# Reading a minibinder's interface with HmoA, swap by swap

The target is the heme-degrading monooxygenase HmoA from Actinomycetes, possibly a single domain of it: MALEIALIDVVAGQEEAFEAAYREARRQLTAAGALSIRMTRGIETPTRFVLLVEWDSVETHEAFRAGEGFPIWRGLIGPHFANAPHVEHFNDVEG

The starting design is a 78-residue minibinder: MEEIVLEVFGITKEELESGKKIYEKHRDDFRKAYKKAGFTFKSKEAEEIFLQGAVALASKADEDFQEKLKLAAKLLNQ

Predicted structure:
């Protein structure tokens, strides 16, 4: 199991539009096998979002990026990005 | 207009056609999202080719996505 973290900065004033686009696009992640999806908005910096997605492996996430759902996902939310998102994957630490 | 999209996005005609197919299945969603992001066009034709290209560009996970979108929209509206 791999946790994807995406740090997303949104153009100031487009936060609500970004959220609406996310709500439309998130089914692409579910269809690709995302085990859970959580989108969070910064309290101190409301233009900053953190997306958390659980995948059964990094390979499942990579398969999503190669599929038809990815251009829909990225194409719908991407116009609101202020810069390129930072994306990494993490394993659970036991205990 | 097509040539602007091909050159600015750095995509082939084949890639643009692939983006068109995906765009057509989700036209209203893409039109809404890009309008809300501030992308408006002089004509429906310019909007359609831009969005087809944007979908194609999104497939590539290009680091310069936002920069390329802004440039192409600027040129298409001249």
């Amino acid at each position: 199991m791999a946790l994807e973290i995406a740090l997303i900065d949104v153009v100031a004033g487009q936060e609500e539009a970004f959220e609406a686009a996310y709500r439309e696009a998130r089914r692409q992640l579910t269809a690709a096998g995302a085990l859970s999806i959580r989108m969070t908005r910064g309290i101190e910096t409301p233009t900053r979002f953190v997306l958390l997605v659980e995948w059964d492996s990094v390979e499942t996430h990579e398969a999503f990026r190669a599929g038809e759902g990815f251009p829909i996902w990225r194409g719908l939310i991407g116009p609101h990005f202020a810069n390129a998102p930072h994306v990494e994957h993490f394993n659970d630490v036991e205990g | 207009m097509e040539e602007i999209v091909l050159e600015v996005f750095g995509i082939t005609k084949e890639e643009l056609e692939s983006g068109k197919k995906i765009y057509e299945k989700h036209r209203d969603d893409f039109r809404k999202a890009y309008k809300k992001a501030g992308f408006t066009f002089k004509s429906k034709e310019a909007e359609e080719i831009f969005l087809q290209g944007a979908v194609a560009l999104a497939s590539k996970a290009d680091e310069d996505f936002q920069e390329k979108l802004k440039l192409a929209a600027k040129l298409l509206n001249q």

The site centres on the target's helical stretch from Phe70 to His80, with Gln14, Ala17 and Glu24 nearby. The binder faces it with helices 2, 3 and 4. All structures and binding effects here are predicted by computation, and none is measured. Each variant is compared with the parent, the best design so far.

## 1. Q66F

What happens when Gln66, in binder helix 4, becomes an aromatic residue?

Prediction: The variant is inferior by the score. Gln66 only grazes the target's Gly78 and Phe81, whereas phenylalanine lies against both, plus Asn83 and Ala84. Elsewhere, binder Ala33 gains contact with target Leu76, but binder Lys25 loses its salt bridge to target Glu68. More contact does not guarantee a better design.

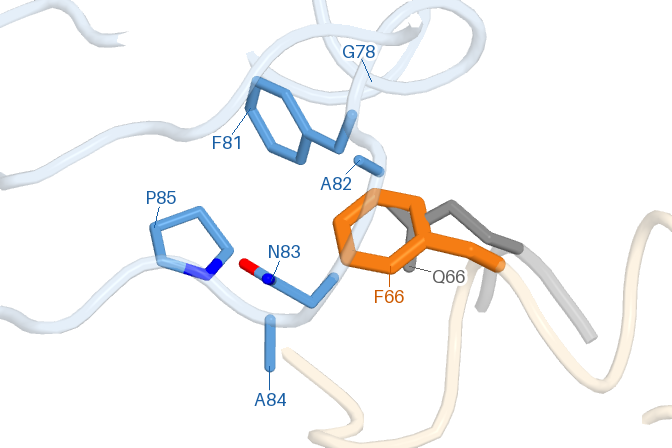
Q66F near target Gly78, Phe81, Asn83 and Ala84, with the old side chain gray, the new one orange and target residues blue. Dashes in these pictures mark polar contacts in a single prediction; the discussion ignores those that don't recur across predictions.

## 2. A37E

How does glutamate fare in place of Ala37, in binder helix 2?

Prediction: It is far inferior by the score. Alanine rests on target Pro79 while its backbone hydrogen-bonds to Gln14. Glutamate touches both and hydrogen-bonds to target His80, but the backbone bond disappears, as does binder Lys36's contact with target Ala17. The longer side chain may prevent a close approach.

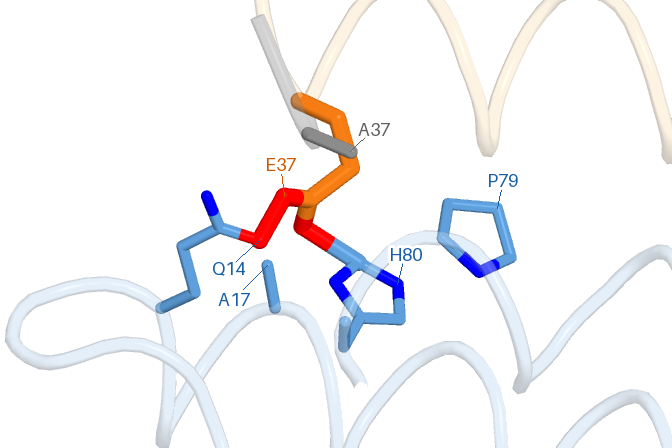
A37E with target Gln14, Ala17, Pro79 and His80.

## 3. A61L

What does leucine do at position 61, in the binder loop after helix 3?

Prediction: The score is essentially unchanged. Alanine hardly reaches target Arg65, while leucine packs against Arg65, Phe70 and Arg74. Binder Gln66 gains a hydrogen bond to the target's Phe81 backbone, and binder Leu69 leaves Pro79. Gains and losses may cancel.

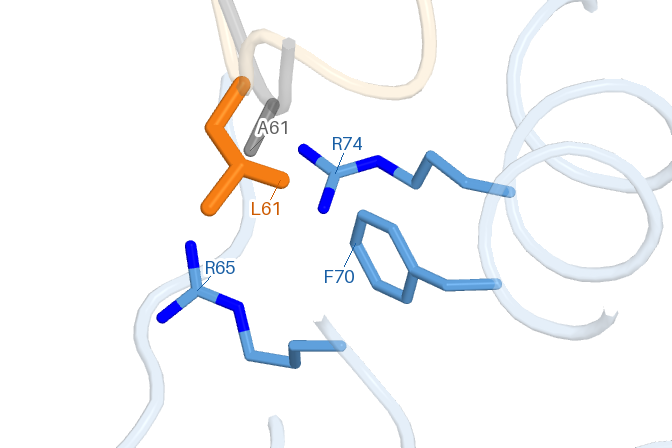
A61L with target Arg65, Phe70 and Arg74.

## 4. D29A

What follows from trimming Asp29, in binder helix 2, to alanine?

Prediction: This variant is superior by the score and becomes the parent. Aspartate forms a salt bridge with target Arg27 but sits near the like-charged Glu24. Alanine drops both interactions and nestles against Glu24 and Leu76. Relief from repulsion may help in this parent, even though binder Lys25 loses target Glu68 and binder Leu69 loses target Pro79.

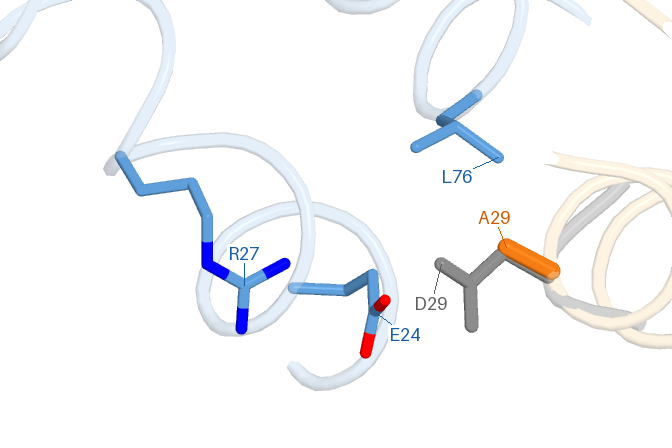
D29A with target Glu24, Arg27 and Leu76.

## 5. A61D

How does a negative charge fare at binder loop position 61?

Prediction: The variant is level with the parent by the score. Where alanine brushes the target's Arg65 and Arg74, aspartate forms salt bridges with both and touches Phe70. Binder Leu69 also regains target Pro79. Exposed salt bridges may barely repay the cost of shedding water, and Ala61 stays.

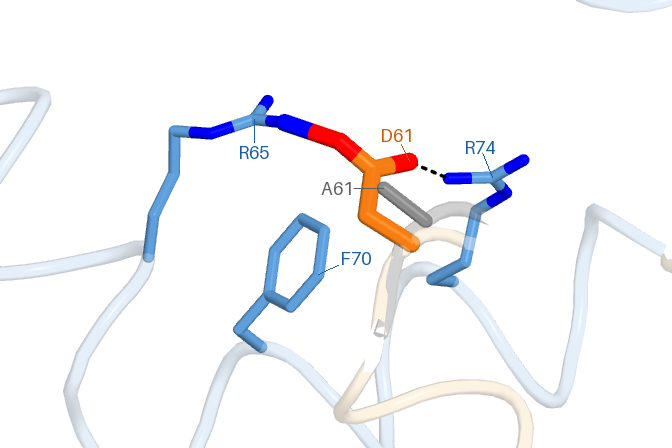
A61D with target Arg65, Phe70 and Arg74.

## 6. A58V

What comes of replacing Ala58, in binder helix 3, with valine?

Prediction: By the score, the result is far inferior. Both residues touch target Arg74, but three other contacts vanish: binder Ile22 with target Ile72, binder Tyr34's packing on target Gly75, and binder Gln66 with target Phe81. Valine is branched and less suited to helices, so it may disturb the fit well beyond its own position.

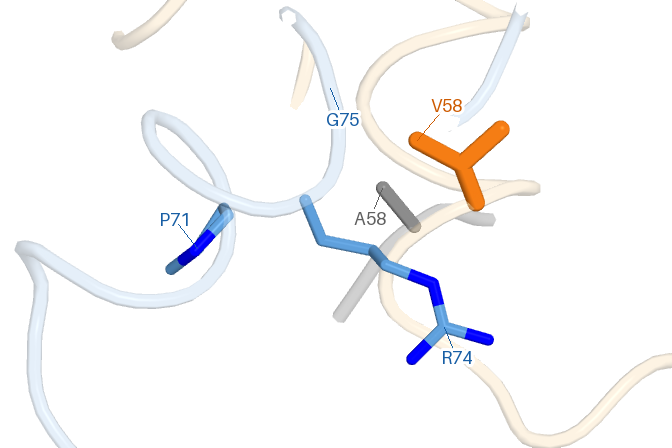
A58V with target Pro71, Arg74 and Gly75.

## 7. S59G

What if Ser59, also in binder helix 3, loses its side chain?

Prediction: The swap is superior by the score and is carried forward. Serine sits against target Pro71, while glycine only skims Phe70 and Pro71. The contacts do not explain the gain.

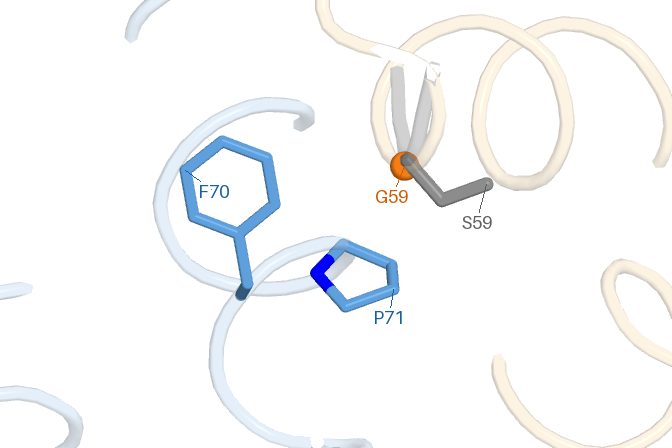
S59G with target Phe70 and Pro71.

## 8. A33S, K36Q and A61D

How do two swaps in binder helix 2 fare alongside aspartate at loop position 61?

Prediction: Together they are superior by the score, and all three enter the parent. Ala33 scarcely meets target Leu76 and His80, whereas serine hydrogen-bonds to the Leu76 backbone and engages His80 through both side chain and backbone. Gln36 touches target Ala17, as lysine does. Asp61 keeps alanine's contact with target Phe70 and adds salt bridges to Arg65 and Arg74.

Serine's bonds are a plausible contributor, since A61D alone makes no difference in an earlier parent. Still, no single swap can be credited.

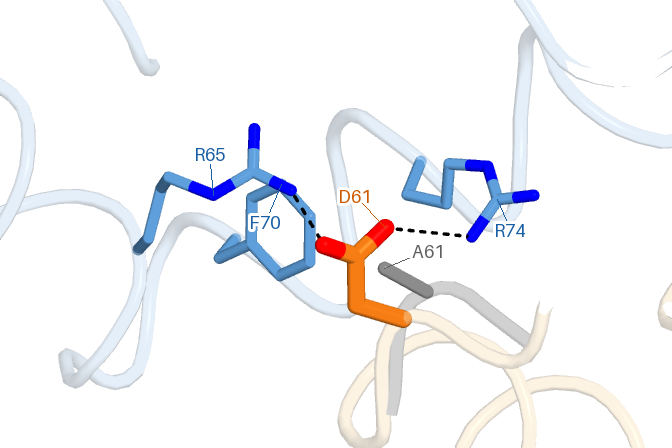
A61D with target Arg65, Phe70 and Arg74.

## 9. A29D

What happens if aspartate returns to binder position 29?

Prediction: The score hardly moves, so alanine remains. Aspartate keeps the packing on target Glu24 and Leu76 but brings like charges together again, and binder Gln66 loses a hydrogen bond to the target's Pro79 backbone. Alanine's earlier advantage apparently depends on the surrounding design.

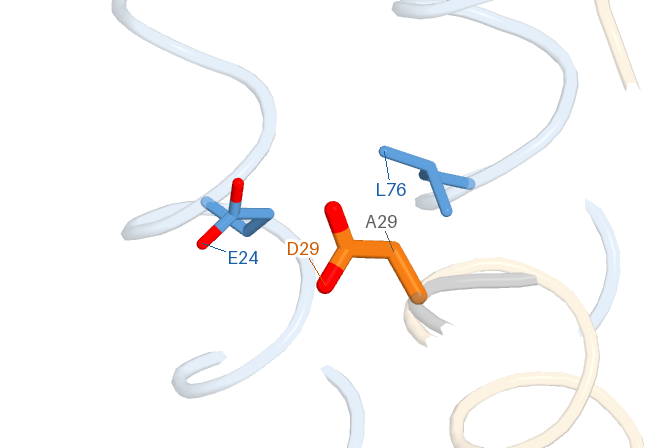
A29D with target Glu24 and Leu76.

## 10. A58Q

How does a long polar side chain fare at position 58 of binder helix 3?

Prediction: Glutamine is inferior by the score. Alanine lies against target Pro71 and Arg74. Glutamine keeps Arg74 but trades Pro71 for Gly75, and binder Leu69 comes away from target Pro79. Together with valine, this suggests there is little spare room.

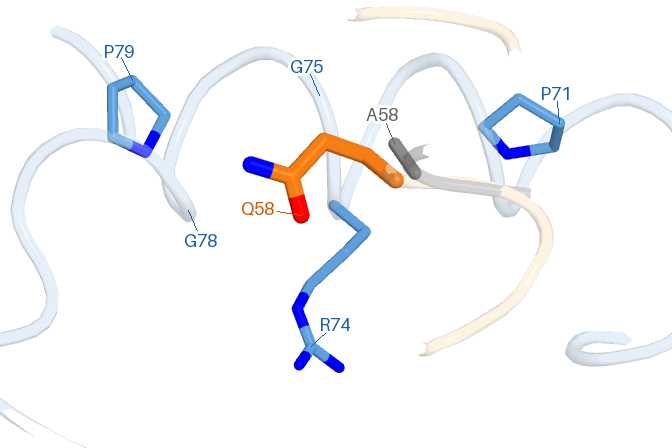
A58Q with target Pro71, Arg74, Gly75 and Pro79.

## 11. E63I

What does a hydrophobic residue do at binder loop position 63?

Prediction: Parent and variant are comparable by the score, and the parent stands. Glutamate is at the fringe of target Ala84, and isoleucine finds no lasting partner. The position seems peripheral to the interface.

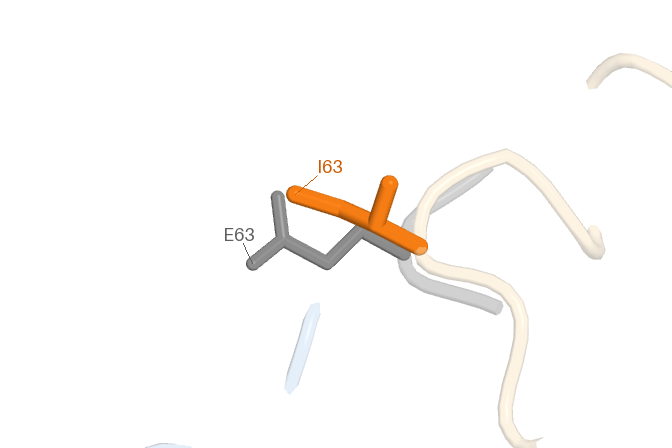
E63I, with no target residue close enough to be drawn.

## 12. D61E

What results from lengthening the binder's Asp61 by one carbon?

Prediction: The score shows no real change, and aspartate stays. Glutamate makes the same salt bridges to target Arg65 and Arg74 and the same contact with Phe70. The long, flexible arginines can probably accommodate either acid.

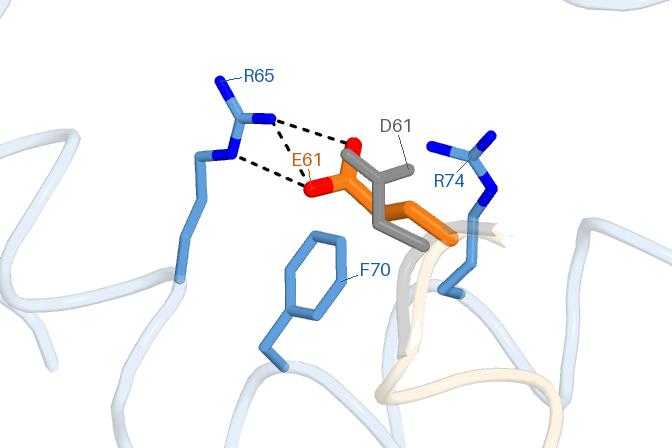
D61E with target Arg65, Phe70 and Arg74.

## 13. A37L

How does leucine fare at position 37 of binder helix 2?

Prediction: It proves far inferior by the score. Leucine keeps alanine's contact with target Pro79 and adds His80, but the backbone hydrogen bond to Gln14 goes. Binder Ser33 also loses its bonds to target Leu76 and His80. Since a charged and a nonpolar replacement both break the Gln14 bond, size is the likely problem.

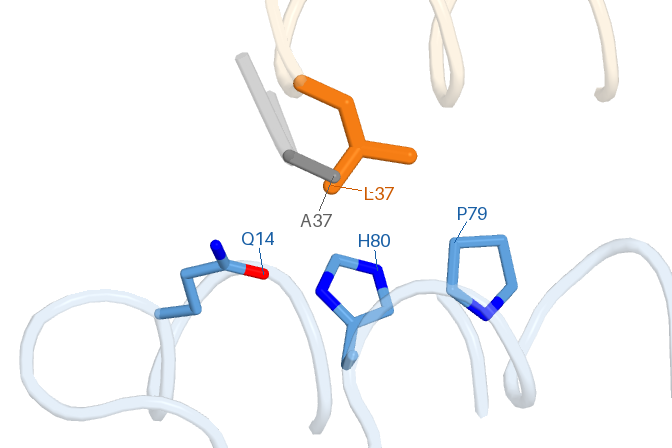
A37L with target Gln14, Pro79 and His80.

## 14. A29M

What does methionine do in place of the binder's Ala29?

Prediction: It roughly ties with the parent by the score and is not kept. Both side chains touch target Glu24 and Leu76, while binder Gln66 loses its bond to the target's Pro79 backbone. This position appears to accept extra length without benefiting from it.

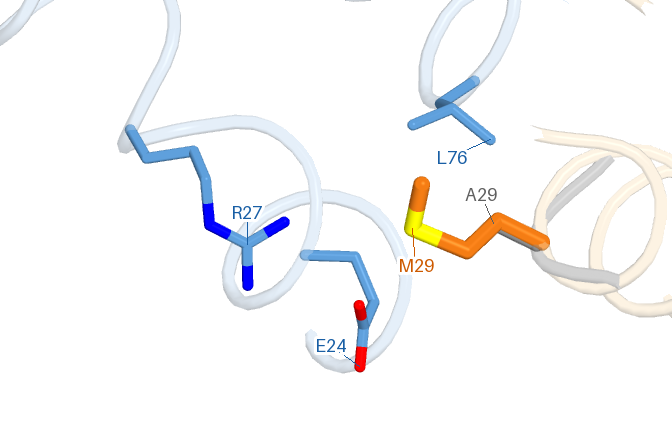
A29M with target Glu24, Arg27 and Leu76.

## 15. A29G, Q36I and A58S

What is the joint effect of these swaps in binder helices 2 and 3?

Prediction: The combination is far inferior by the score. Gly29 gives up most of alanine's contact with target Glu24 and Leu76. Ile36 still meets target Ala17, and Ser58 still meets Pro71 and Arg74. Binder Ser33 loses its backbone bond to target His80, and binder Leu69 leaves target Pro79. Each new residue favors helices less than the one it replaces, which may loosen the fit, but their effects cannot be separated.

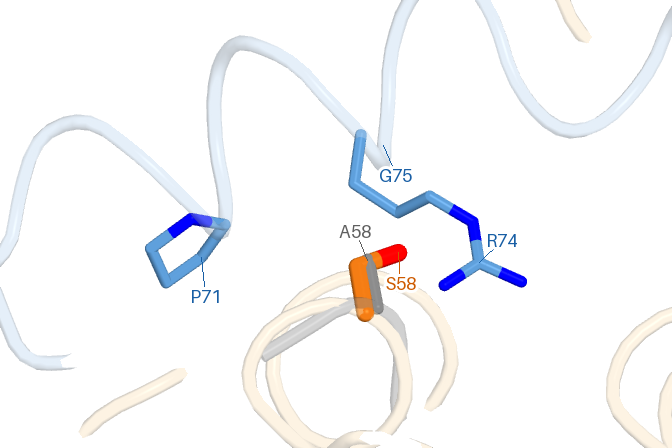
A58S with target Pro71, Arg74 and Gly75.

## 16. H26N, G59K and E63M

What happens when the binder's helix 2, helix 3 and the following loop change together?

Prediction: The score is much the same, so none of the swaps is kept. Asn26 retains histidine's contact with target Ile72. Lys59 leans on target Pro71, which glycine only skims, while binder Ile22 loses that proline. Met63 has no steady partner, giving up glutamate's faint touch on target Ala84. Glycine is apparently not essential at 59, though the swaps could offset one another.

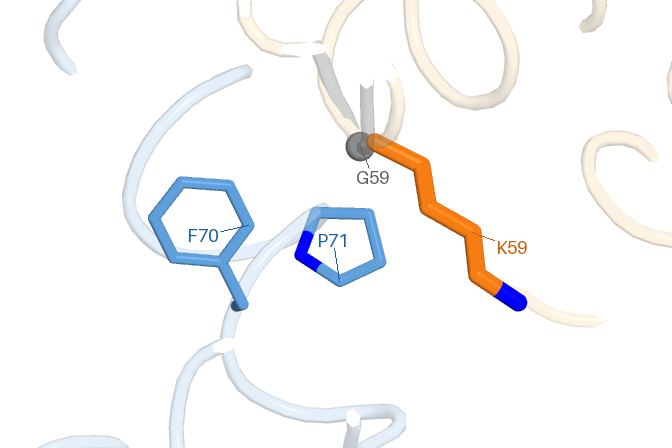
G59K with target Phe70 and Pro71.

## 17. I22R

How does arginine fare in place of Ile22, in binder helix 2?

Prediction: The two are about equal by the score, and isoleucine stays. It packs against target Pro71 and Ile72, whereas arginine keeps Pro71 and exchanges Ile72 for a salt bridge to Glu68. The trade of nonpolar contact for charge pairing seems even.

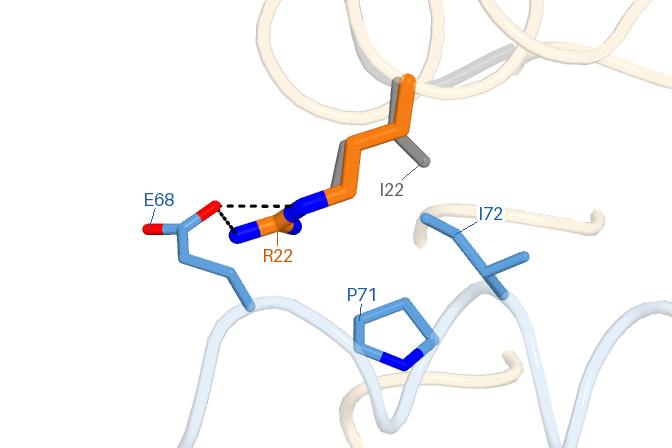
I22R with target Glu68, Pro71 and Ile72.

## The resulting design

The best design is variant 8, which carries D29A, A33S, K36Q, S59G and A61D. It is far superior to the start by the score, and its interface is predicted with confidence.

Its sequence is: MEEIVLEVFGITKEELESGKKIYEKHRDAFRKSYKQAGFTFKSKEAEEIFLQGAVALAGKDDEDFQEKLKLAAKLLNQ

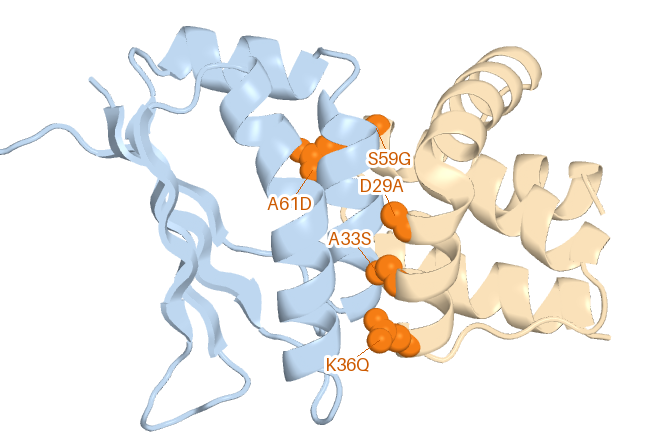
The whole final complex, with the target pale blue, the binder pale orange and side chains that differ from the start shown as orange spheres.

## What this target wants from a binder

The predictions favor a close fit along the target's Pro71 to His80 stretch. Binder Ile22 and His26 cover target Ile72, while binder Phe30, Tyr34, Phe65 and Leu69 lay large, mostly nonpolar side chains over target Gly75, Leu76, Gly78 and Pro79. Those last four binder residues are never swapped, so their importance is inferred from contacts alone.

The clearest predicted preference is for alanine at binder positions 37 and 58, facing target Gln14 and Pro79, and Pro71 and Arg74, respectively. The favored design also has a small hydrogen-bonding serine at 33 and an acid at 61 beside the target's two arginines, although the acid brings no gain alone. Alanine at 29 and glycine at 59 each help when introduced, but later variants tolerate alternatives, as do positions 22 and 63.

The predictions argue against larger side chains at 37 and 58, and against phenylalanine at 66. Be wary of any swap that adds a local contact while disturbing the fit elsewhere.